# Fitting an antibody to a helical face of an HPt domain

A helical surface rich in alanine gives a binder little to grip. At this site on an HPt domain-containing protein from *Magnetospirillum*, small methyl groups and larger aliphatic side chains lie among polar and charged residues. An antibody must cover the nonpolar surface closely while compensating any polar group it deprives of water.

Target sequence: MSRVVPPAIPAGLEGLLGRFIEEMQGDLARLLALAESGDDGLAEHLHAMRGKCAMFGEDILFAELSAIEAGGRPDSLQLAAISARVAELASLRDTPGS

Starting antibody Fv: VH: EVQLQQSGAELVRPGALVKLSCKASGFTITDHHIHWVKQRPEQGLEWIGRIDPSNGDTIYDPKFQGKASITADTSSNTAYLQLSSLTSEDTAVYYCARGLLKLFDSGADYWGQGTSVTVSS VL: DIQMTQSPASLSVSVGETVTITCRASENIGFNIAWYQQKQGKSPQLLVYAVAALADGVPSRFSGSGSGTQYSLKINSLQSEDFGNYYCQHGGSRKPATFGGGTKLEIK

Co-folded model of the target and the binder:
């Protein structure tokens, strides 16, 4: 059974992991809606998601989001990877002491 | 306010045909897939099929091929489920539901109240 | 057709406990999974889709996880309003959908 690689959370942000996870779940929902519609807001949303990932040391999701070509739409393999990583992050709420 | 209003309960005889309706308000049905789901008493959910009302395309569970026919009337913002050659196994509640997204398997975010169909001899 | 094997069939638990319901797909389904709650006599309600995306208005104590063929819905700190039936679903857009067999969640 593989272990989930946690974000390299900067000192002082550990208590905000739960909020970060909730934001990523909502951001995933919005990403799917923007990818379906082809709205110009997709690029801005990806930029905001990457910024949050960078702030929390979440390098895996950051890299997945960054792989989406500028001005392009994510394909279904990219969305599956992003979705799987968000799900992995959500599983970290199993850890007591937060 | 997004709503799906389904037609009233049906009591029918074996061998009959029934056509159920699902009227949408608060959204335009051509922007979504409309799904139909069967639930027999005390049983789980069975997916029947869905329609894309913008072009009339349908997909059915193979189990319902020849049993179910899904159509839509965009001018009345209404989807329909027709069931033919009814038997006692068709006795169930039938739901219509709105697909959240068309391009992705996103589930159905709004459901009608259900229509009870009873097939009795 | 893809089969969805949902477990357990029923659970009896107390308010405040953490519950996990699982679905196993007969093949890799990627992110094409959704979870529903259905209370007695009511229509189903969407909880989670695309593995981890929360439907609008769904409390954050609900979370989805999984990849490949193994998927889970977790309810942290169970509330009295969470009792009812739960279903997973694969597909429905470009391929036929399949529901899991359901999980009845009862108060202990």
């Amino acid at each position: 059974m593989s272990r989930v690689v946690p974000p390299a959370i900067p000192a002082g942000l550990e208590g905000l992991l739960g909020r970060f996870i909730e934001e990523m779940q909502g951001d995933l929902a919005r990403l799917l809606a923007l990818a379906e519609s082809g709205d110009d807001g997709l690029a801005e949303h990806l930029h905001a998601m990457r910024g949050k990932c960078a702030m929390f040391g979440e390098d895996i999701l950051f890299a997945e989001l960054s792989a989406i070509e500028a001005g392009g739409r994510p394909d279904s393999l990219q969305l599956a990877a992003i979705s799987a990583r968000v799900a992995e992050l959500a599983s970290l709420r199993d850890t007591p002491g937060s | 306010e997004v709503q799906l209003q389904q037609s009233g309960a049906e009591l029918v005889r074996p061998g009959a045909l029934v056509k159920l309706s699902c009227k949408a308000s608060g959204f335009t049905i051509t922007d979504h897939h409309i799904h139909w789901v069967k639930q027999r008493p005390e049983q789980g959910l069975e997916w029947i099929g869905r329609i894309d009302p913008s072009n009339g395309d349908t997909i059915y569970d193979p189990k319902f091929q020849g049993k179910a026919s899904i159509t839509a009337d965009t001018s009345s913002n209404t989807a329909y489920l027709q069931l033919s050659s009814l038997t006692s196994e068709d006795t169930a509640v039938y739901y219509c539901a709105r697909g959240l997204l068309k391009l992705f398997d996103s589930g159905a975010d709004y459901w009608g109240q259900g229509t009870s169909v009873t097939v009795s001899s | 057709d893809i089969q969805m094997t949902q477990s357990p069939a029923s659970l009896s638990v107390s308010v405040g406990e953490t519950v996990t319901i699982t679905c196993r797909a007969s093949e890799n389904i990627g992110f094409n999974i959704a979870w529903y709650q259905q209370k007695q006599g009511k229509s189903p309600q969407l909880l989670v889709y695309a593995v981890a995306a929360l439907a609008d208005g769904v409390p954050s104590r609900f979370s989805g996880s999984g990849s490949g063929t193994q998927y889970s819905l977790k309810i942290n700190s169970l509330q009295s309003e969470d009792f009812g039936n739960y279903y997973c679903q694969h597909g429905g857009s470009r391929k036929p959908a399949t529901f899991g067999g359901g999980t009845k969640l009862e108060i202990k």

All structures and binding effects described here come from computation, not from measurement. Antibody residues are marked heavy or light and numbered sequentially along each chain. Each mutant is made from, and compared with, the template, meaning the best design so far.

In the starting model, the heavy CDR3 loop gathers around target Glu36. Light Phe31, light Tyr49 and the light CDR2 loop cover the helices, while light Ser60 and Lys74 reach charged target residues from the framework.

## Heavy serine 106 to leucine; light phenylalanine 31 to tyrosine and leucine 54 to arginine

Predicted binding is greatly reduced. In the template, light Phe31 rests against target Ser76, Leu79, Ala80 and Ser83, light Leu54 grazes the target, and heavy Ser106 makes no lasting contact. The mutant has no reliable placement, and this comparison cannot separate the changes.

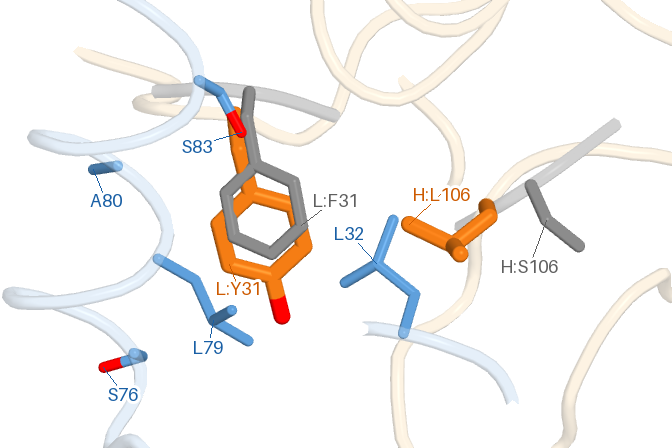
Light phenylalanine 31 to tyrosine and heavy serine 106 to leucine, with old side chains gray, new ones orange and target residues, including Leu79 and Ser83, blue. Each close-up shows one of several predicted models, with close polar atoms joined by dashes; the discussion ignores those that don't recur across predictions.

## Heavy phenylalanine 104 to glutamate; light phenylalanine 31 to tyrosine and leucine 54 to serine

This mutant is a far poorer predicted binder. Heavy Phe104 ordinarily lies against target Ala35, Glu36 and Leu79, where glutamate would bring like charges together. That is a plausible penalty, but the mutant's placement is uncertain and the light changes may contribute.

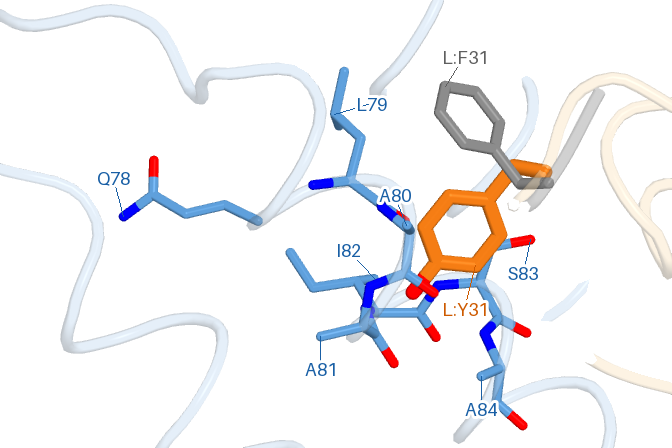
Light phenylalanine 31 to tyrosine, overlaid on the template pose near target Leu79, Ala80 and Ser83.

## Light leucine 54 to arginine

Alone, this change brings a large predicted loss. The leucine only brushes target Gln25 and Ala29, so little direct packing is at stake. A long, charged replacement may be hard to accommodate in this template, though no dependable complex emerges to show why.

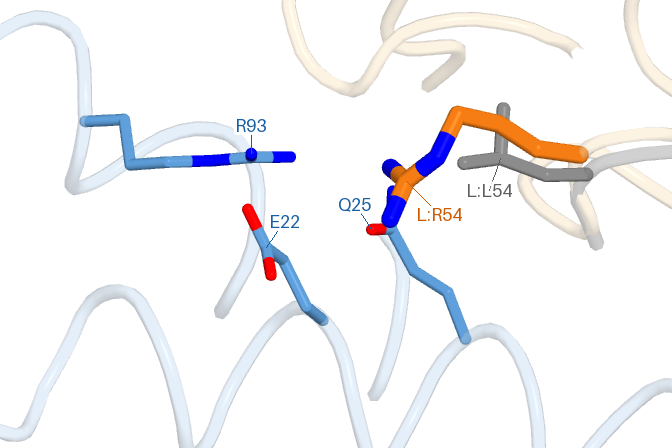
Light leucine 54 to arginine, overlaid on the template pose near target Glu22, Gln25 and Arg93.

## Heavy leucine 101 to phenylalanine; light tyrosine 49 to alanine and valine 51 to alanine

Predicted binding is reduced. In the template, heavy Leu101 meets target Leu32 and Glu36, light Tyr49 covers target Ala29 and Leu32, and light Val51 skims target Ser83 and Ala87. Enlarging one partner of target Leu32 while shrinking another may spoil the fit, but the new geometry is unresolved.

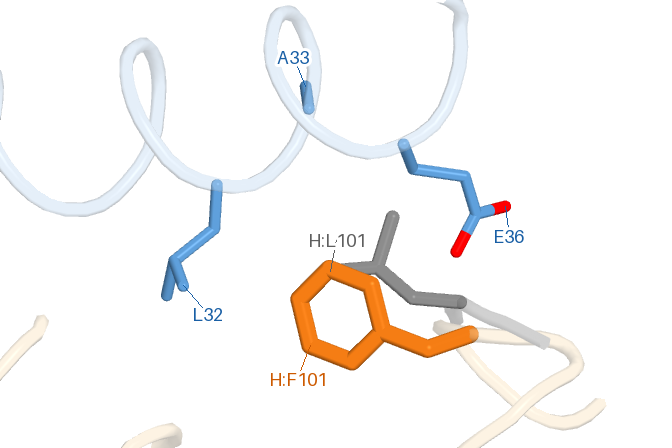
Heavy leucine 101 to phenylalanine, overlaid on the template pose near target Leu32, Ala33 and Glu36.

## Light valine 51 to isoleucine, leucine 54 to arginine and alanine 97 to serine

Predicted binding is improved, and this mutant becomes the template. Light Ile51, larger by one carbon, settles against target Ser83 and Ala84. Light Arg54 hydrogen-bonds to target Gln25, and heavy Leu101 gains contact with target Ala33. Light residue 97 has no stable target partner before or after.

Since the arginine alone is unfavorable, its effect evidently depends on one or both accompanying changes, perhaps through the seating of the light CDR2 loop.

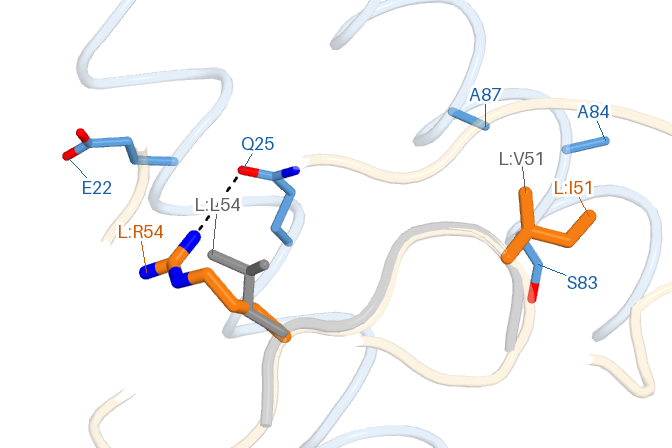
Light valine 51 to isoleucine and leucine 54 to arginine, with target Gln25, Ser83 and Ala84.

## Heavy alanine 108 to methionine

A large predicted loss follows. Neither side chain steadily touches the target, yet the antibody shifts. Light Ser60 loses its hydrogen bond and packing with target Glu22, and light Asn76 loses its hydrogen bond to target Asp94. Added bulk within the antibody may thus disturb distant contacts.

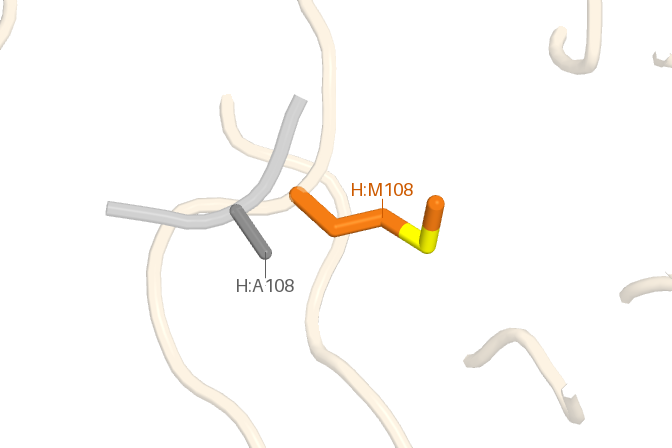
Heavy alanine 108 to methionine, with no target residue close enough to draw.

## Heavy histidine 33 to tyrosine and leucine 101 to glycine; light glycine 92 to aspartate

The mutant is a poorer predicted binder. Where heavy Leu101 covers target Leu32, Ala33 and Glu36, glycine scarcely reaches Glu36. Its neighbors rearrange: heavy Leu103 moves onto target Ala35 and Leu79, while heavy Phe104 trades packing against target Ala35 and Glu36 for a backbone hydrogen bond to Glu36. Lost leucine packing is a likely cost, although the other changes, which make no steady contacts, could act indirectly.

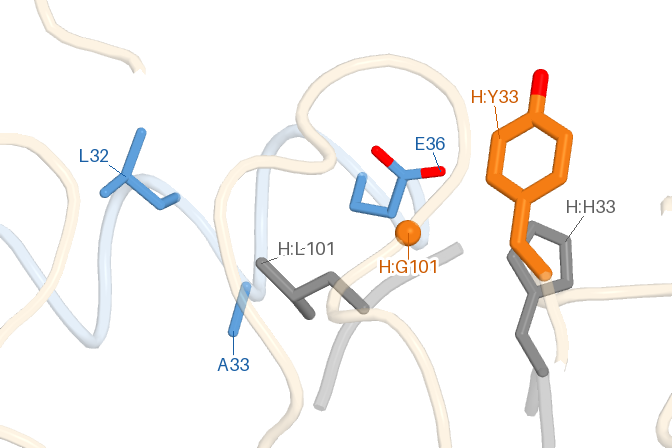
Heavy leucine 101 to glycine and histidine 33 to tyrosine, with target Leu32, Ala33 and Glu36.

## Heavy leucine 101 to methionine and phenylalanine 104 to methionine; light tyrosine 49 to isoleucine

Predicted binding is sharply reduced. The original side chains together cover target Ala29, Leu32, Ala33, Ala35, Glu36 and Leu79. Their replacements are all hydrophobic but yield no trustworthy arrangement, suggesting that shape matters as well as nonpolar character.

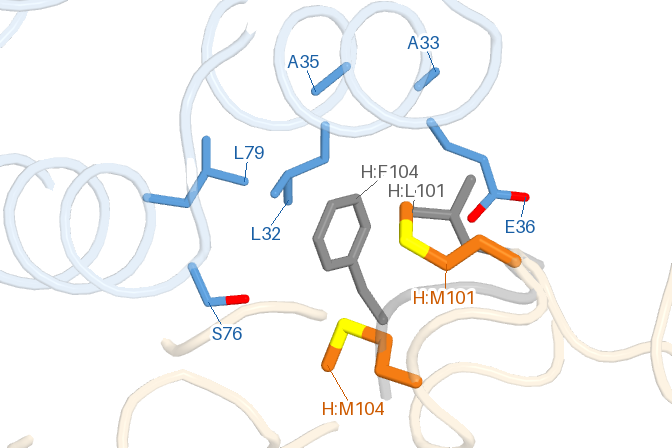
Heavy leucine 101 and phenylalanine 104 to methionine, overlaid on the template pose near target Leu32, Glu36 and Leu79.

## Heavy aspartate 105 to proline

The result is a predicted gain, and the proline joins the template. Contacts do not explain it, since neither residue consistently meets the target. Proline restricts the backbone and may steady the neighboring contact residues. Removing a negative charge from a loop that binds target Glu36 could also help.

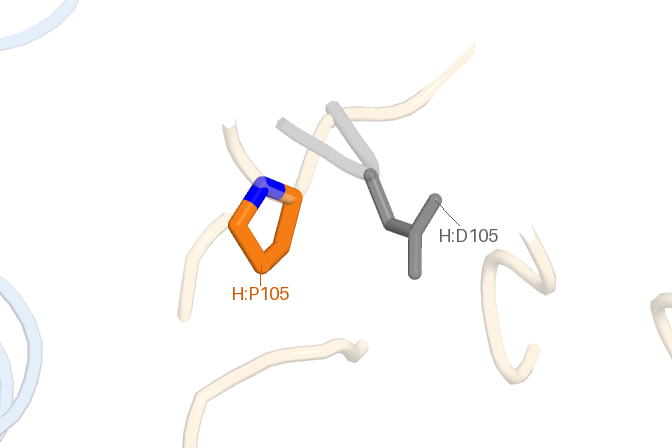
Heavy aspartate 105 to proline, with no target residue within drawing range.

## Heavy serine 106 to leucine; light phenylalanine 31 to tyrosine and glycine 91 to histidine

This combination is a much poorer predicted binder. Of the replaced residues, only light Phe31 engages the target, at Leu79, Ala80 and Ser83. The mutant cannot be placed reliably, which leaves the cause open.

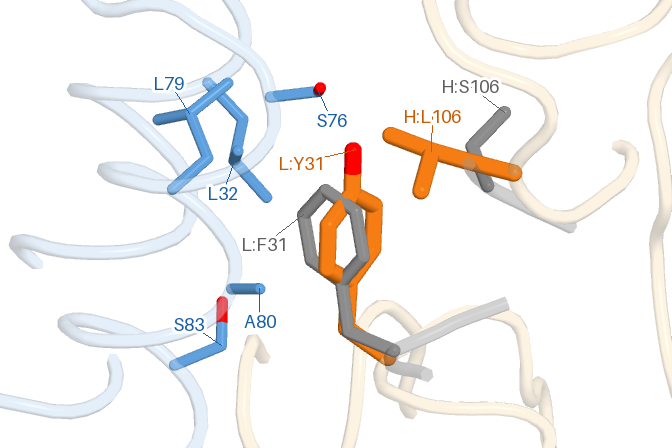
Light phenylalanine 31 to tyrosine and heavy serine 106 to leucine, with target Leu79, Ala80 and Ser83.

## Light phenylalanine 31 to tyrosine

The added hydroxyl causes a large predicted loss. The ring keeps target Leu79 and Ala80 but exchanges Ser83 for Ser76, without gaining a hydrogen bond. Farther away, light Ser60 loses packing against target Glu22 and its backbone hydrogen bond to target Arg93. In this template, an unsatisfied hydroxyl may unsettle the interface.

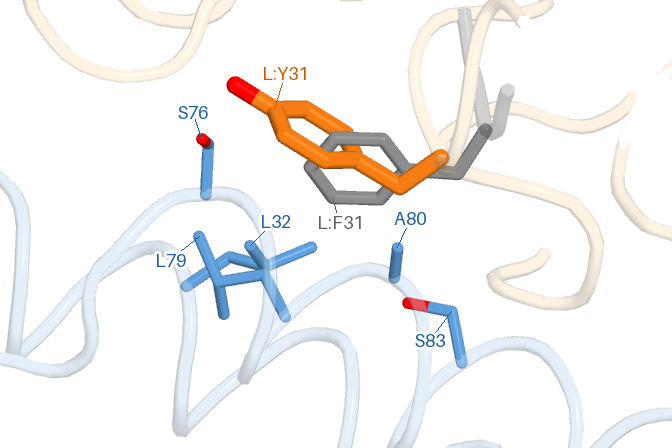
Light phenylalanine 31 to tyrosine, with target Ser76, Leu79, Ala80 and Ser83.

## Heavy serine 106 to leucine

Predicted binding is greatly reduced. The serine has no persistent target contact, and the mutant gives no credible complex to inspect. The loop may need a small or polar residue here to hold its shape.

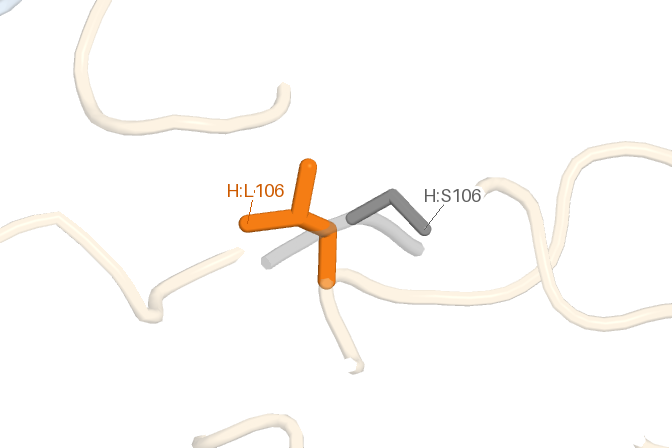
Heavy serine 106 to leucine, overlaid on the template pose, with no target residue near enough to show.

## Heavy leucine 103 to lysine; light glycine 30 to serine and phenylalanine 31 to tyrosine

This mutant is a better predicted binder and becomes the template. Light Tyr31 now hydrogen-bonds to target Ser76 while retaining the phenylalanine's contacts with Leu79, Ala80 and Ser83. Light Ser30 newly grazes target Ala80. Heavy Lys103 preserves the leucine's packing and backbone hydrogen bond with target Glu36 and adds a hydrogen bond to that residue's backbone.

There are possible costs: the lysine approaches the like charge of target Arg73, and light Ile51 leaves target Ser83 and Ala84. The accompanying changes may help the tyrosine hydroxyl find a partner, but no single change can be credited.

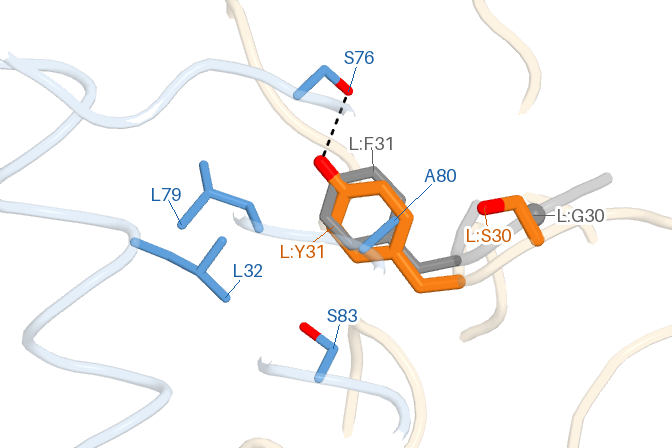
Light phenylalanine 31 to tyrosine and glycine 30 to serine, with target Ser76, Leu79, Ala80 and Ser83.

## Heavy leucine 101 to glycine

The predicted loss is large. Glycine removes the side chain that lies against target Leu32 and Glu36, and the complex is no longer well defined. Both lost packing and greater loop flexibility may contribute.

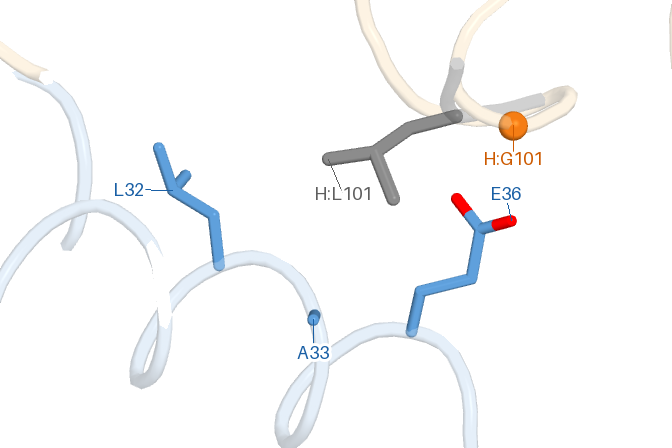
Heavy leucine 101 to glycine, overlaid on the template pose near target Leu32, Ala33 and Glu36.

## Heavy isoleucine 29 to phenylalanine and serine 106 to leucine; light serine 93 to proline

Predicted binding is strongly reduced. None of these positions holds a target contact before or after, yet the antibody sits differently. Heavy Leu106 is a suspect, given its effect alone in an earlier template, but the other changes could also reshape their loops.

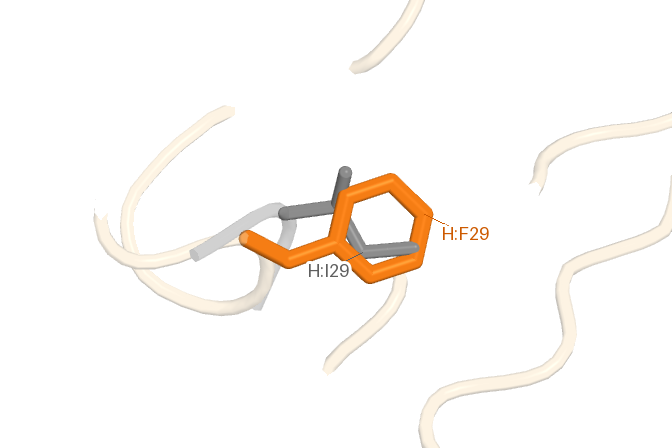
Heavy isoleucine 29 to phenylalanine, with the template overlaid on the new pose and no target residue in range.

## Heavy leucine 101 to valine; light tyrosine 49 to arginine and arginine 54 to tyrosine

The mutant is a far poorer predicted binder. In the template, light Arg54 hydrogen-bonds to target Gln25 and the backbone of target Glu22, a network that tyrosine is unlikely to reproduce. The other changes shorten one partner of target Leu32 and put a charge on another. Any of these could matter, as the mutant's orientation is uncertain.

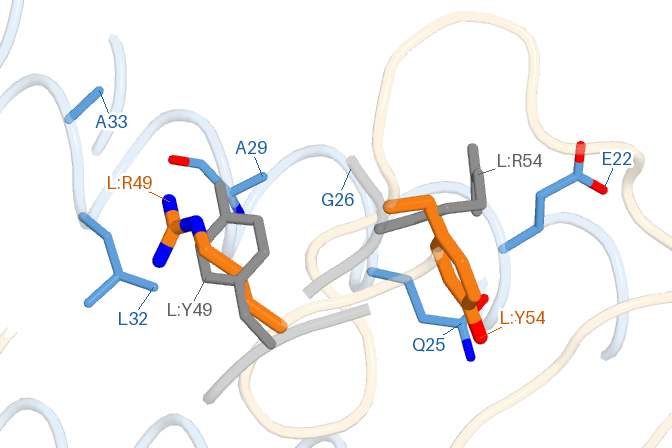
Light arginine 54 to tyrosine and tyrosine 49 to arginine, overlaid on the template pose near target Glu22, Gln25, Ala29 and Leu32.

## The resulting antibody

The best design is a far better predicted binder than the starting antibody, and its interface is modelled with confidence. It carries heavy Lys103 and Pro105, with light Ser30, Tyr31, Ile51, Arg54 and Ser97.

Final sequence: VH: EVQLQQSGAELVRPGALVKLSCKASGFTITDHHIHWVKQRPEQGLEWIGRIDPSNGDTIYDPKFQGKASITADTSSNTAYLQLSSLTSEDTAVYYCARGLLKKFPSGADYWGQGTSVTVSS VL: DIQMTQSPASLSVSVGETVTITCRASENISYNIAWYQQKQGKSPQLLVYAIAARADGVPSRFSGSGSGTQYSLKINSLQSEDFGNYYCQHGGSRKPSTFGGGTKLEIK

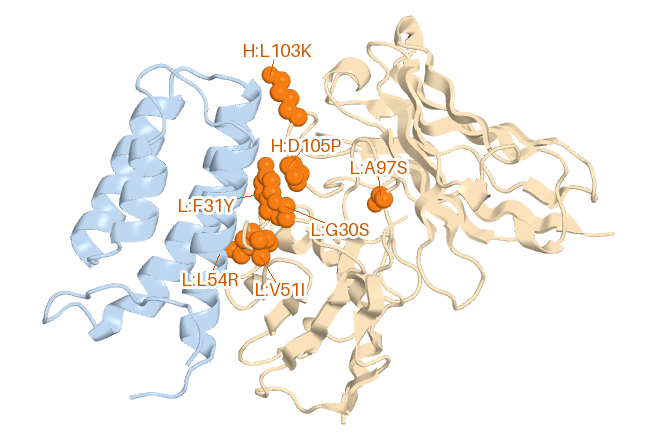
The final complex, with the target pale blue, the antibody pale orange and side chains that differ from the start as orange spheres.

## What the site asks of a binder

The predictions favor closely fitted aliphatic and aromatic side chains over the helices: heavy Leu101 and light Tyr49 around target Leu32, and heavy Phe104 and light Tyr31 around target Leu79. Light Ile51, Ala52 and Ala53 extend this cover across target Leu28, Ala29, Val86 and Ala87.

Polar contacts complete the modelled interface. The backbone of heavy residues 102 and 103 holds target Glu36, and light Arg54 donates hydrogen bonds around target Gln25. Light Ser60 and Lys74, neither of which is varied, pair with target Glu22 and Asp94 respectively.

Light Arg54 and Tyr31 are favored only in combinations where they form hydrogen bonds, so each is best carried with its accompanying changes. In the heavy CDR3 loop, the predictions favor proline at 105 and disfavor glycine at 101, leucine at 106 and methionine at 108. Added bulk in this loop can reduce predicted binding even where the original residue has no steady hold on the target.